Target, the DUF6985 domain-containing protein from Eubacteriales: MSKEKFLIWGRAFELNVQYDCYEDEDILPAQKVAFAFFKGEADHILNSDQEIKKYCLENNGAEIGEVIDNIFKYVIPVSIFVKRDEKKHVVAVMCNYKFDIEHGIALLFVNEKLVQIGSQDIVS

Starting design, a 65-residue minibinder: MSKKKKKRRIFLQILKLIIKILKIGVWEEIHNSKDWEEDPNYQILEKILQQLSILKQEIEKKLKQ

Backbone model:
Amino acid sequence: MSKEKFLIWGRAFELNVQYDCYEDEDILPAQKVAFAFFKGEADHILNSDQEIKKYCLENNGAEIGEVIDNIFKYVIPVSIFVKRDEKKHVVAVMCNYKFDIEHGIALLFVNEKLVQIGSQDIVS
Amino acid sequence: MSKKKKKRRIFLQILKLIIKILKIGVWEEIHNSKDWEEDPNYQILEKILQQLSILKQEIEKKLKQ
Repeated sequence: MSKEKFLIWGRAFELNVQYDCYEDEDILPAQKVAFAFFKGEADHILNSDQEIKKYCLENNGAEIGEVIDNIFKYVIPVSIFVKRDEKKHVVAVMCNYKFDIEHGIALLFVNEKLVQIGSQDIVS
Repeated sequence: MSKKKKKRRIFLQILKLIIKILKIGVWEEIHNSKDWEEDPNYQILEKILQQLSILKQEIEKKLKQ
């Protein structure tokens, strides 16, 4: 299990990289390429905390209030998940979420663009 | 399902509940810290959350077997 360093929302993390593969199959070369492109763009696409703050306020504004000063009081990155896809780079940042310990948060990136934030179910 | 396999599944479900309870406690410590990012003990709380999530994932794999 490989670990990689990321700057996420202004703070450094060392995260496990997990590849989606069937038990009887190896990871695809395309998945290694997808991670390499994601890593190359990571500083740009993981810089702003505005979208994750918006998600938290939309779903749990009653518990949080109107403003999030520090996103890391609610969301802690855990791992990177690389989906099995040969045509697109599909990579997710998997996170713990204070208000949904069971399902957490996933930030889903396609071709180095954030396309969805939701529970871990959006990645399956 | 054999009696042994059913007992193992029950044990694994109990472990998942314990992990959830531990995460609740860690989140409370994070929430109660005013300067948590500058607190050397905070970095261990973050690591604990990460490891508990990985352990939960391994338990879920076992439950699918």

All structures and binding outcomes here came from computation, and none was measured.

## Round 1: Charges and a bulky ring

E37K+E46K+Q50W+S53E was predicted to impair binding severely. The variant could not be placed reliably on the target. Originally, binder E46 formed a salt bridge with target R11, while E37, Q50 and S53 hydrogen-bonded to target N70, the P77 backbone and N96, respectively. Lysine near R11 may have been repelled, but any of the replacements could have contributed. The starting sequence remained the working design.

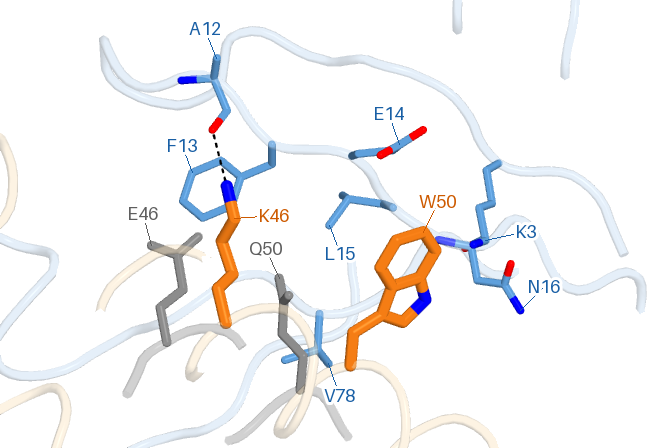
Q50W and E46K near target F13, E14, L15 and V78, with old side chains gray, new ones orange and target residues blue. Here and below, any dashes link polar atoms that lie close in one sampled model; the text goes by what most predictions agree on, which may be fewer bonds.

## Round 2: Alanine in helix 2

The calculation disfavored L49A, and it was dropped. Binder L49 had made a backbone hydrogen bond with target N96, and the variant yielded no trustworthy bound structure. Alanine retains the same backbone, so that contact did not explain the result.

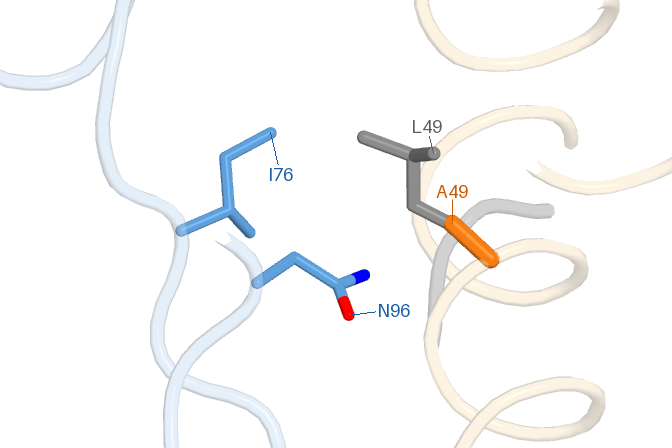
L49A beside target I76 and N96.

## Round 3: Smaller side chains

W36V+S53G was predicted to improve binding and became the working design. In the binder's loop, valine kept tryptophan's packing against target N70 and K73 but gave up F72. Glycine, in helix 2, largely withdrew from target V78 and N96. Elsewhere, binder L49 settled against N96 and Q57 hydrogen-bonded to target S79, while E37 lost its bond to N70. Less bulk may have let the binder sit differently.

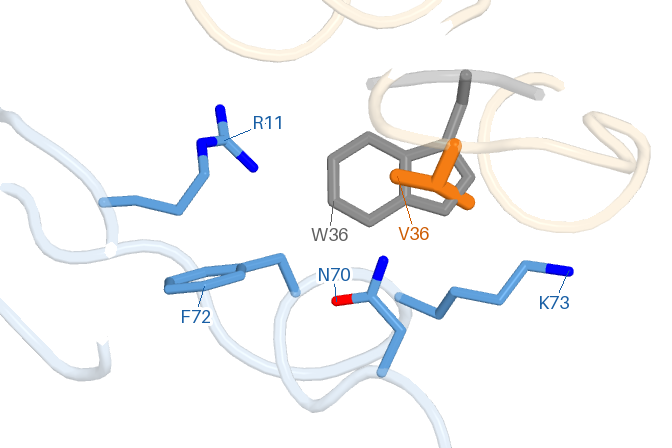
W36V near target N70, F72 and K73.

## Round 4: Changes on both helices

I24A+E46I+Q57M+E58D left predicted binding about the same and was not kept. Binder A24 only grazed target I101, M57 traded a hydrogen bond to S79 for packing on M94, and D58 stayed peripheral. I46 lost the salt bridge to target R11, but binder E37 formed one and Q43 added a hydrogen bond, perhaps compensating.

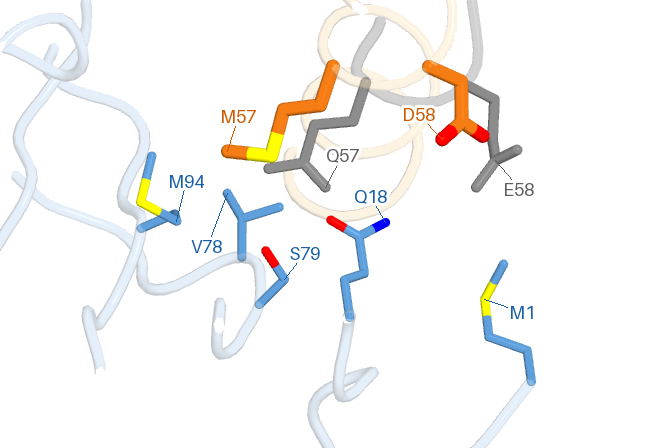
Q57M and E58D near target Q18, S79 and M94.

## Round 5: Two acidic residues

The calculation favored H31D+Q57E, and both were carried forward. In helix 1, aspartate turned histidine's hydrogen bond with target K98 into a salt bridge. In helix 2, glutamate kept the bond to target S79 and added one to Q18. Binder E37 also regained target N70. Both carboxylates suited their partners, a positive lysine and neutral hydrogen-bond donors, though their effects could not be separated.

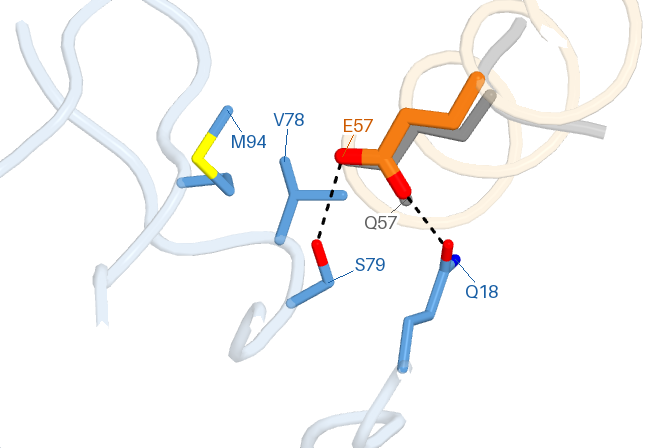
Q57E near target Q18, V78 and S79.

## Round 6: A shorter acid in the loop

E37D was predicted to strengthen binding and joined the working design. Both acids hydrogen-bonded to target N70, so the contacts offered no clear explanation. Aspartate has one fewer methylene and may have held the same charge with less flexibility.

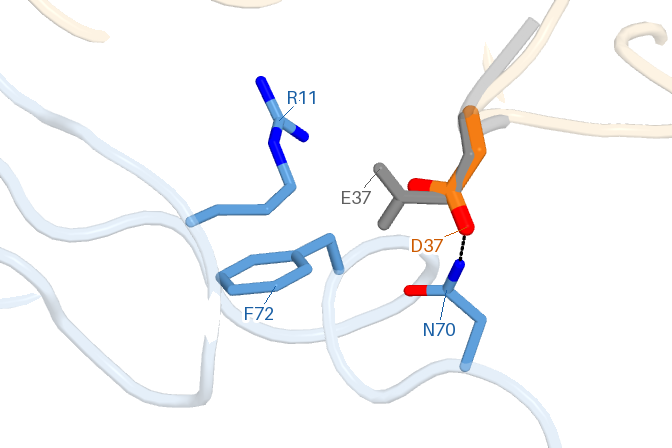
E37D near target R11, N70 and F72.

## Round 7: Shorter acids in helix 2

E46D+E57D was strongly disfavored by the calculation and discarded. Binder D46 kept the salt bridge with target R11 but lost packing on F13, and D57 no longer hydrogen-bonded to target Q18 or S79. New bonds from binder D37 and Y42 to R11 did not compensate. Since charge was unchanged, inadequate reach at one or both positions was a plausible cause.

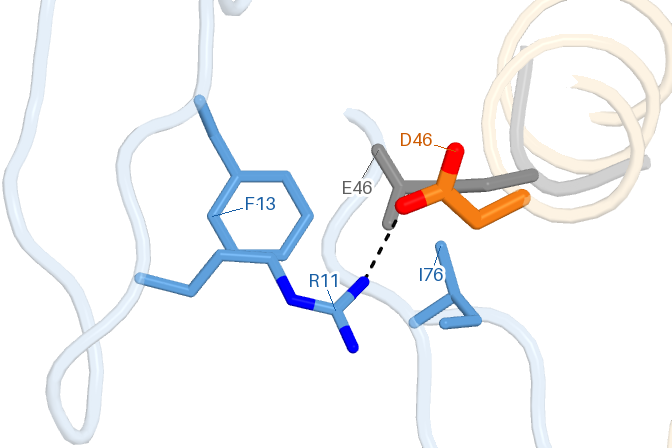
E46D beside target R11, F13 and I76.

## Round 8: A leucine isomer

L55I made essentially no difference to predicted binding, so leucine stayed. Neither residue made lasting contact with the target from this helix 2 position. Binder E57 lost its hydrogen bond to target Q18 at no evident cost.

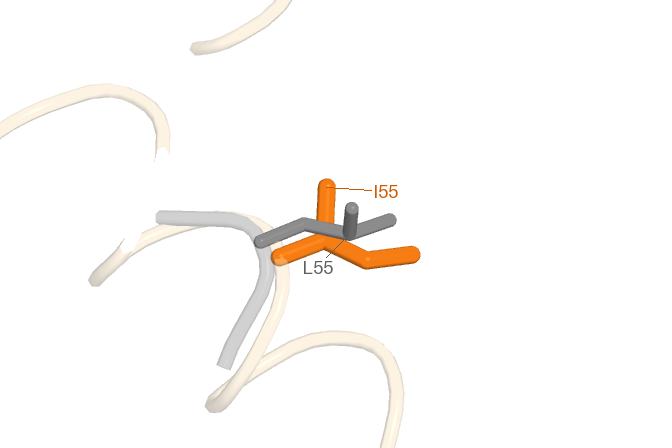
L55I, with no target residue close enough to be drawn.

## Round 9: Hydrophobic replacements

K23L+W27F+S33I+L49A was predicted to improve binding, giving a new working design. Binder F27 covered the same patch as tryptophan: target Y74, I76, N96, Y97, K98 and I101. L23 lost lysine's hydrogen bond to N96 but stayed against I101, and I33 gained a backbone hydrogen bond to target K73. Binder K16 and K20 formed salt bridges with target E102.

A49 shed leucine's packing but kept the backbone bond to N96. Disfavored alone in round 2, it was accommodated here, which suggested that its effect depended on the surrounding sequence.

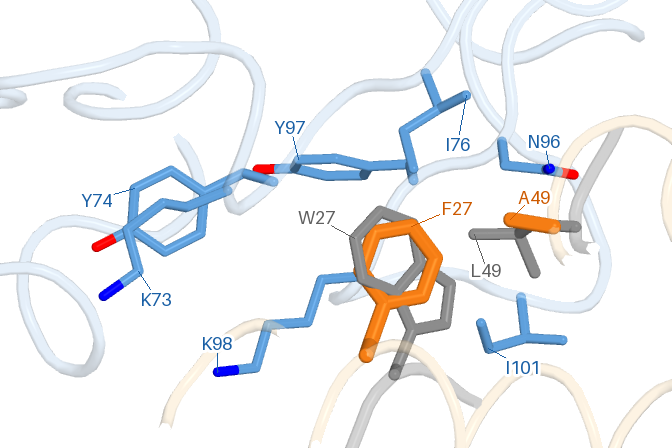
W27F and L49A near target Y74, I76, N96, Y97 and I101.

## Round 10: Tyrosine to lysine

Y42K was predicted to weaken binding sharply and was rejected. Binder Y42, in helix 2, had lain against target R11 and F72 and hydrogen-bonded to the F72 backbone, whereas lysine merely brushed N70. Binder D31 and I33 also lost their backbone bonds to target K73. The tyrosine probably anchored this region, a job poorly suited to a flexible positive side chain near an arginine.

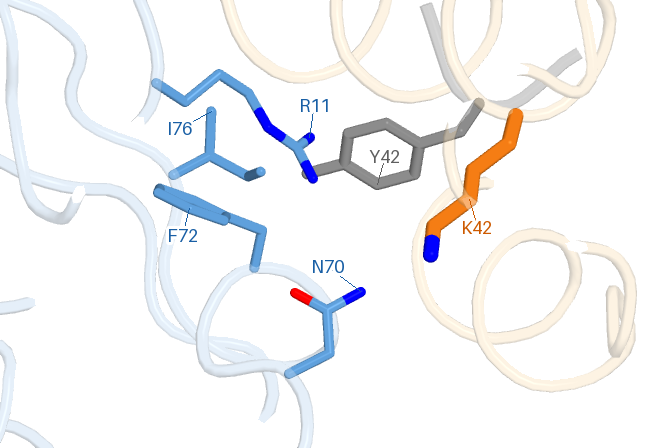
Y42K near target R11, N70 and F72.

## Round 11: Polar replacements

The calculation disfavored L23H+A49E+Q51Y+E57Q, leaving the working design unchanged. Binder H23 still met target I101, Q57 preserved the bonds to Q18 and S79, and Y51 had no steady partner. E49 even added contacts with target I76 and N96. However, binder K20 lost target E102 and I24 lost I101, so loosening along helix 1 may have outweighed those gains.

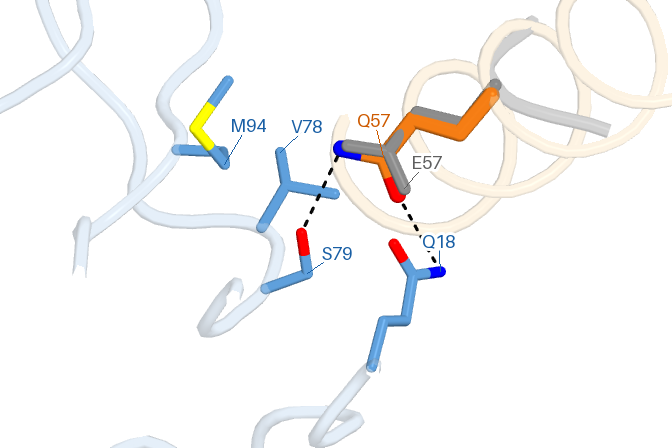
E57Q near target Q18 and S79.

## Round 12: Exchanging rings

K20R+F27H+Y42F+G53A was predicted to impair binding and was set aside. Binder H27 hydrogen-bonded to target N96 but packed only on K98, abandoning most of phenylalanine's patch. F42, lacking a hydroxyl, lost the bond to the target F72 backbone. R20 kept the salt bridge to target E102 without lysine's packing, while A53 gained packing on V78 and N96. Either ring change was a plausible cause.

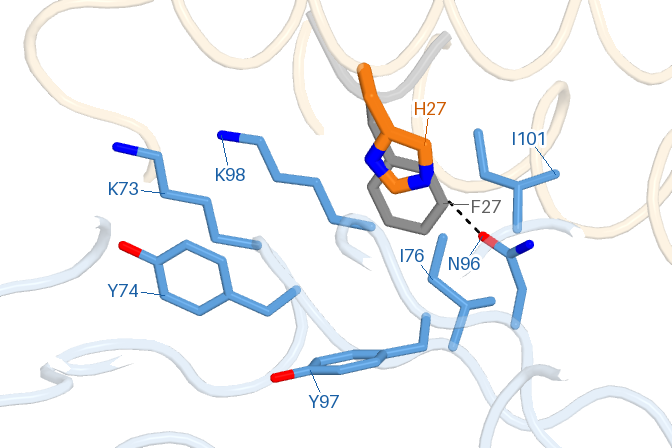
F27H near target Y74, I76, N96, K98 and I101.

## Round 13: Glutamate for hydrophobic residues

A large loss of binding was predicted for I24E+Q43Y+A49E+I54V, which was not adopted. No dependable bound structure emerged. Binder Q43 and I54 had only skimmed the target, but I24 had rested on target I101 and A49 had made a backbone bond to N96. Putting charges at these closer positions may have been costly.

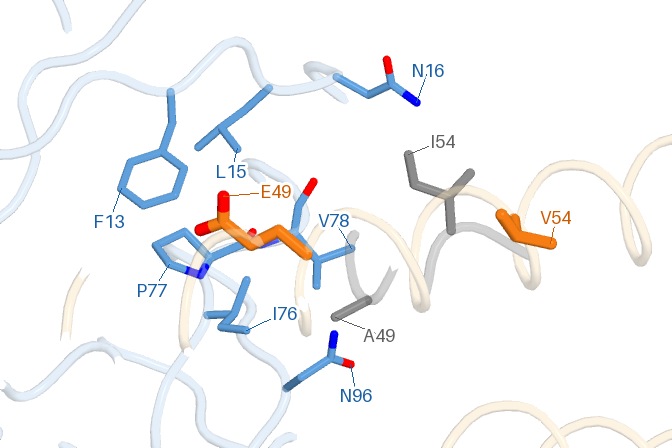
I54V and A49E near target N16, I76, V78 and N96, with the variant laid onto the earlier design's pose.

## Round 14: An added acid and a charge reversal

V36D+E46R was predicted to weaken binding, so neither was retained. Binder D36 lost valine's packing against target N70 and K73, and the backbone bonds from D31 and I33 to K73 disappeared. R46 packed on target R11, F13 and I76, but replaced the salt bridge with two neighboring positive charges. Both loop detachment and repulsion could have mattered.

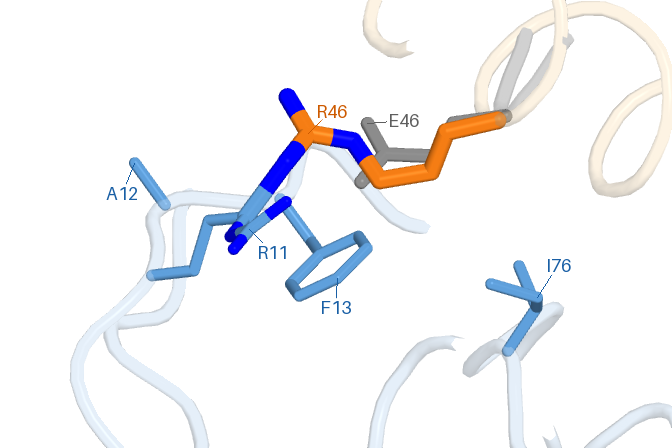
E46R beside target R11, F13 and I76.

## Round 15: An acid and nonpolar replacements

G25I+Q43D+Q50M+I54A was favored by the calculation and became the working design. Binder D43 turned a marginal contact with target R11 into a salt bridge, and E46 added packing there. M50 exchanged a hydrogen bond to the target P77 backbone for packing on F13, a natural partner for methionine's flexible nonpolar chain. I25 and A54 had little or no target contact, though alanine and isoleucine could have affected helix stability.

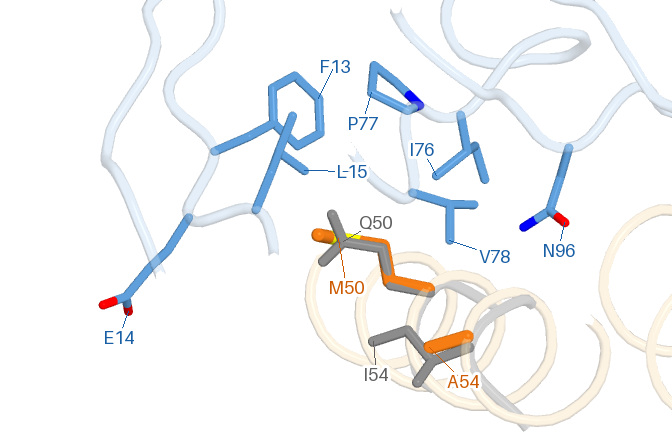
Q50M and I54A near target F13, P77 and V78.

## Round 16: Hydroxyls and trimming

Predicted binding was about level after I24T+F27Y+A54G+E58D, and the working design stood. Binder Y27 kept phenylalanine's patch and added a hydrogen bond to the target Y74 backbone. T24 largely lost target I101, while G54 and D58 remained marginal. Backbone-mediated bonds from binder D31 to K73 and K56 to I101 vanished, so gains and losses may have cancelled.

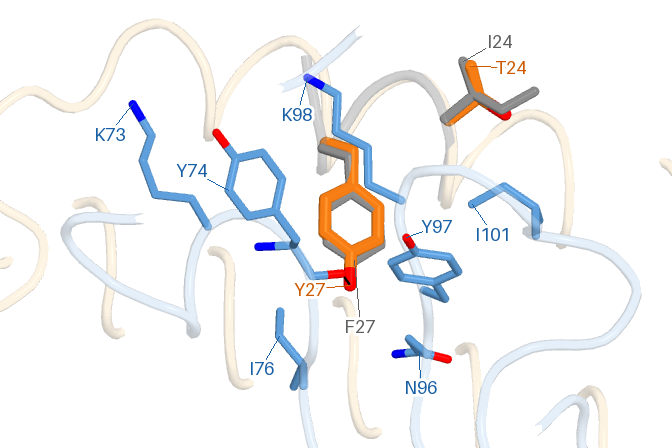
F27Y and I24T near target Y74, I76 and I101.

## Round 17: Charges along helix 1

The calculation disfavored K16R+L23E, and it was dropped. Binder R16 preserved the salt bridge with target E102, and E23 stayed against I101 while adding a hydrogen bond to N96. Binder K56, however, lost its packing and hydrogen bond with E102. The new acid may have disturbed this region, although its effect was not isolated.

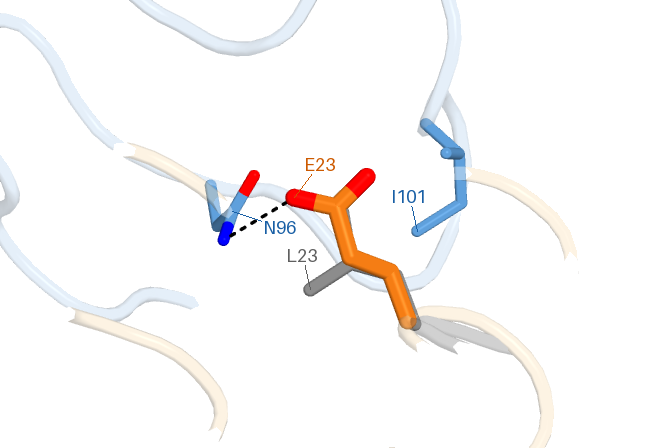
L23E beside target N96 and I101.

## What this target wants

The round 15 design was the best overall, with a confidently modelled interface and far better predicted binding than the start.

Final design: MSKKKKKRRIFLQILKLIIKILLIIVFEEIDNIKDVDEDPNYDILEKIAMQLGALKEEIEKKLKQ

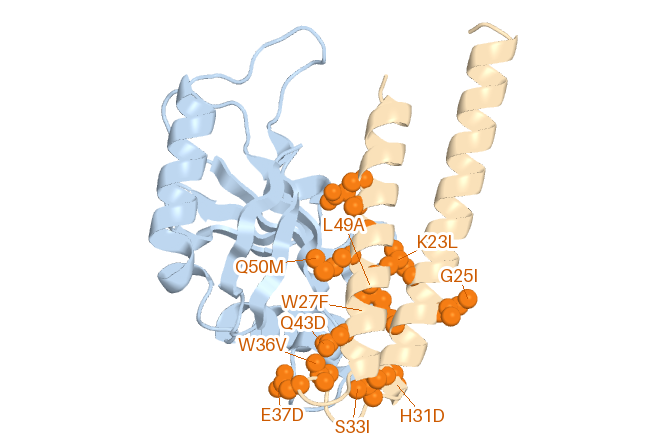
The final complex, with the target pale blue, the binder pale orange and side chains that differ from the start as orange spheres.

Most replacements came in groups, so individual preferences remain inferences. On helix 1, the predictions favor a large aromatic residue at binder position 27, covering target Y74, I76 and N96 to K98, with hydrophobic residues at 23 and 24 against I101. Around these, they favor lysines at binder 16 and 20 for target E102, and aspartate at 31 for K98. In the binder's loop, they favor valine at 36, against target N70 and K73, and aspartate at 37.

On helix 2, they favor tyrosine at binder 42, the clearest single requirement, along with D43 and E46 for target R11. They also favor methionine at binder 50 for target F13, small residues at 49 and 53, and glutamate at 57 to reach target Q18 and S79.

The predictions argue against positive charges at binder 42 or 46, acids at 23, 24, 36 or 49, histidine at 27, and shortening the glutamates at 46 and 57 together.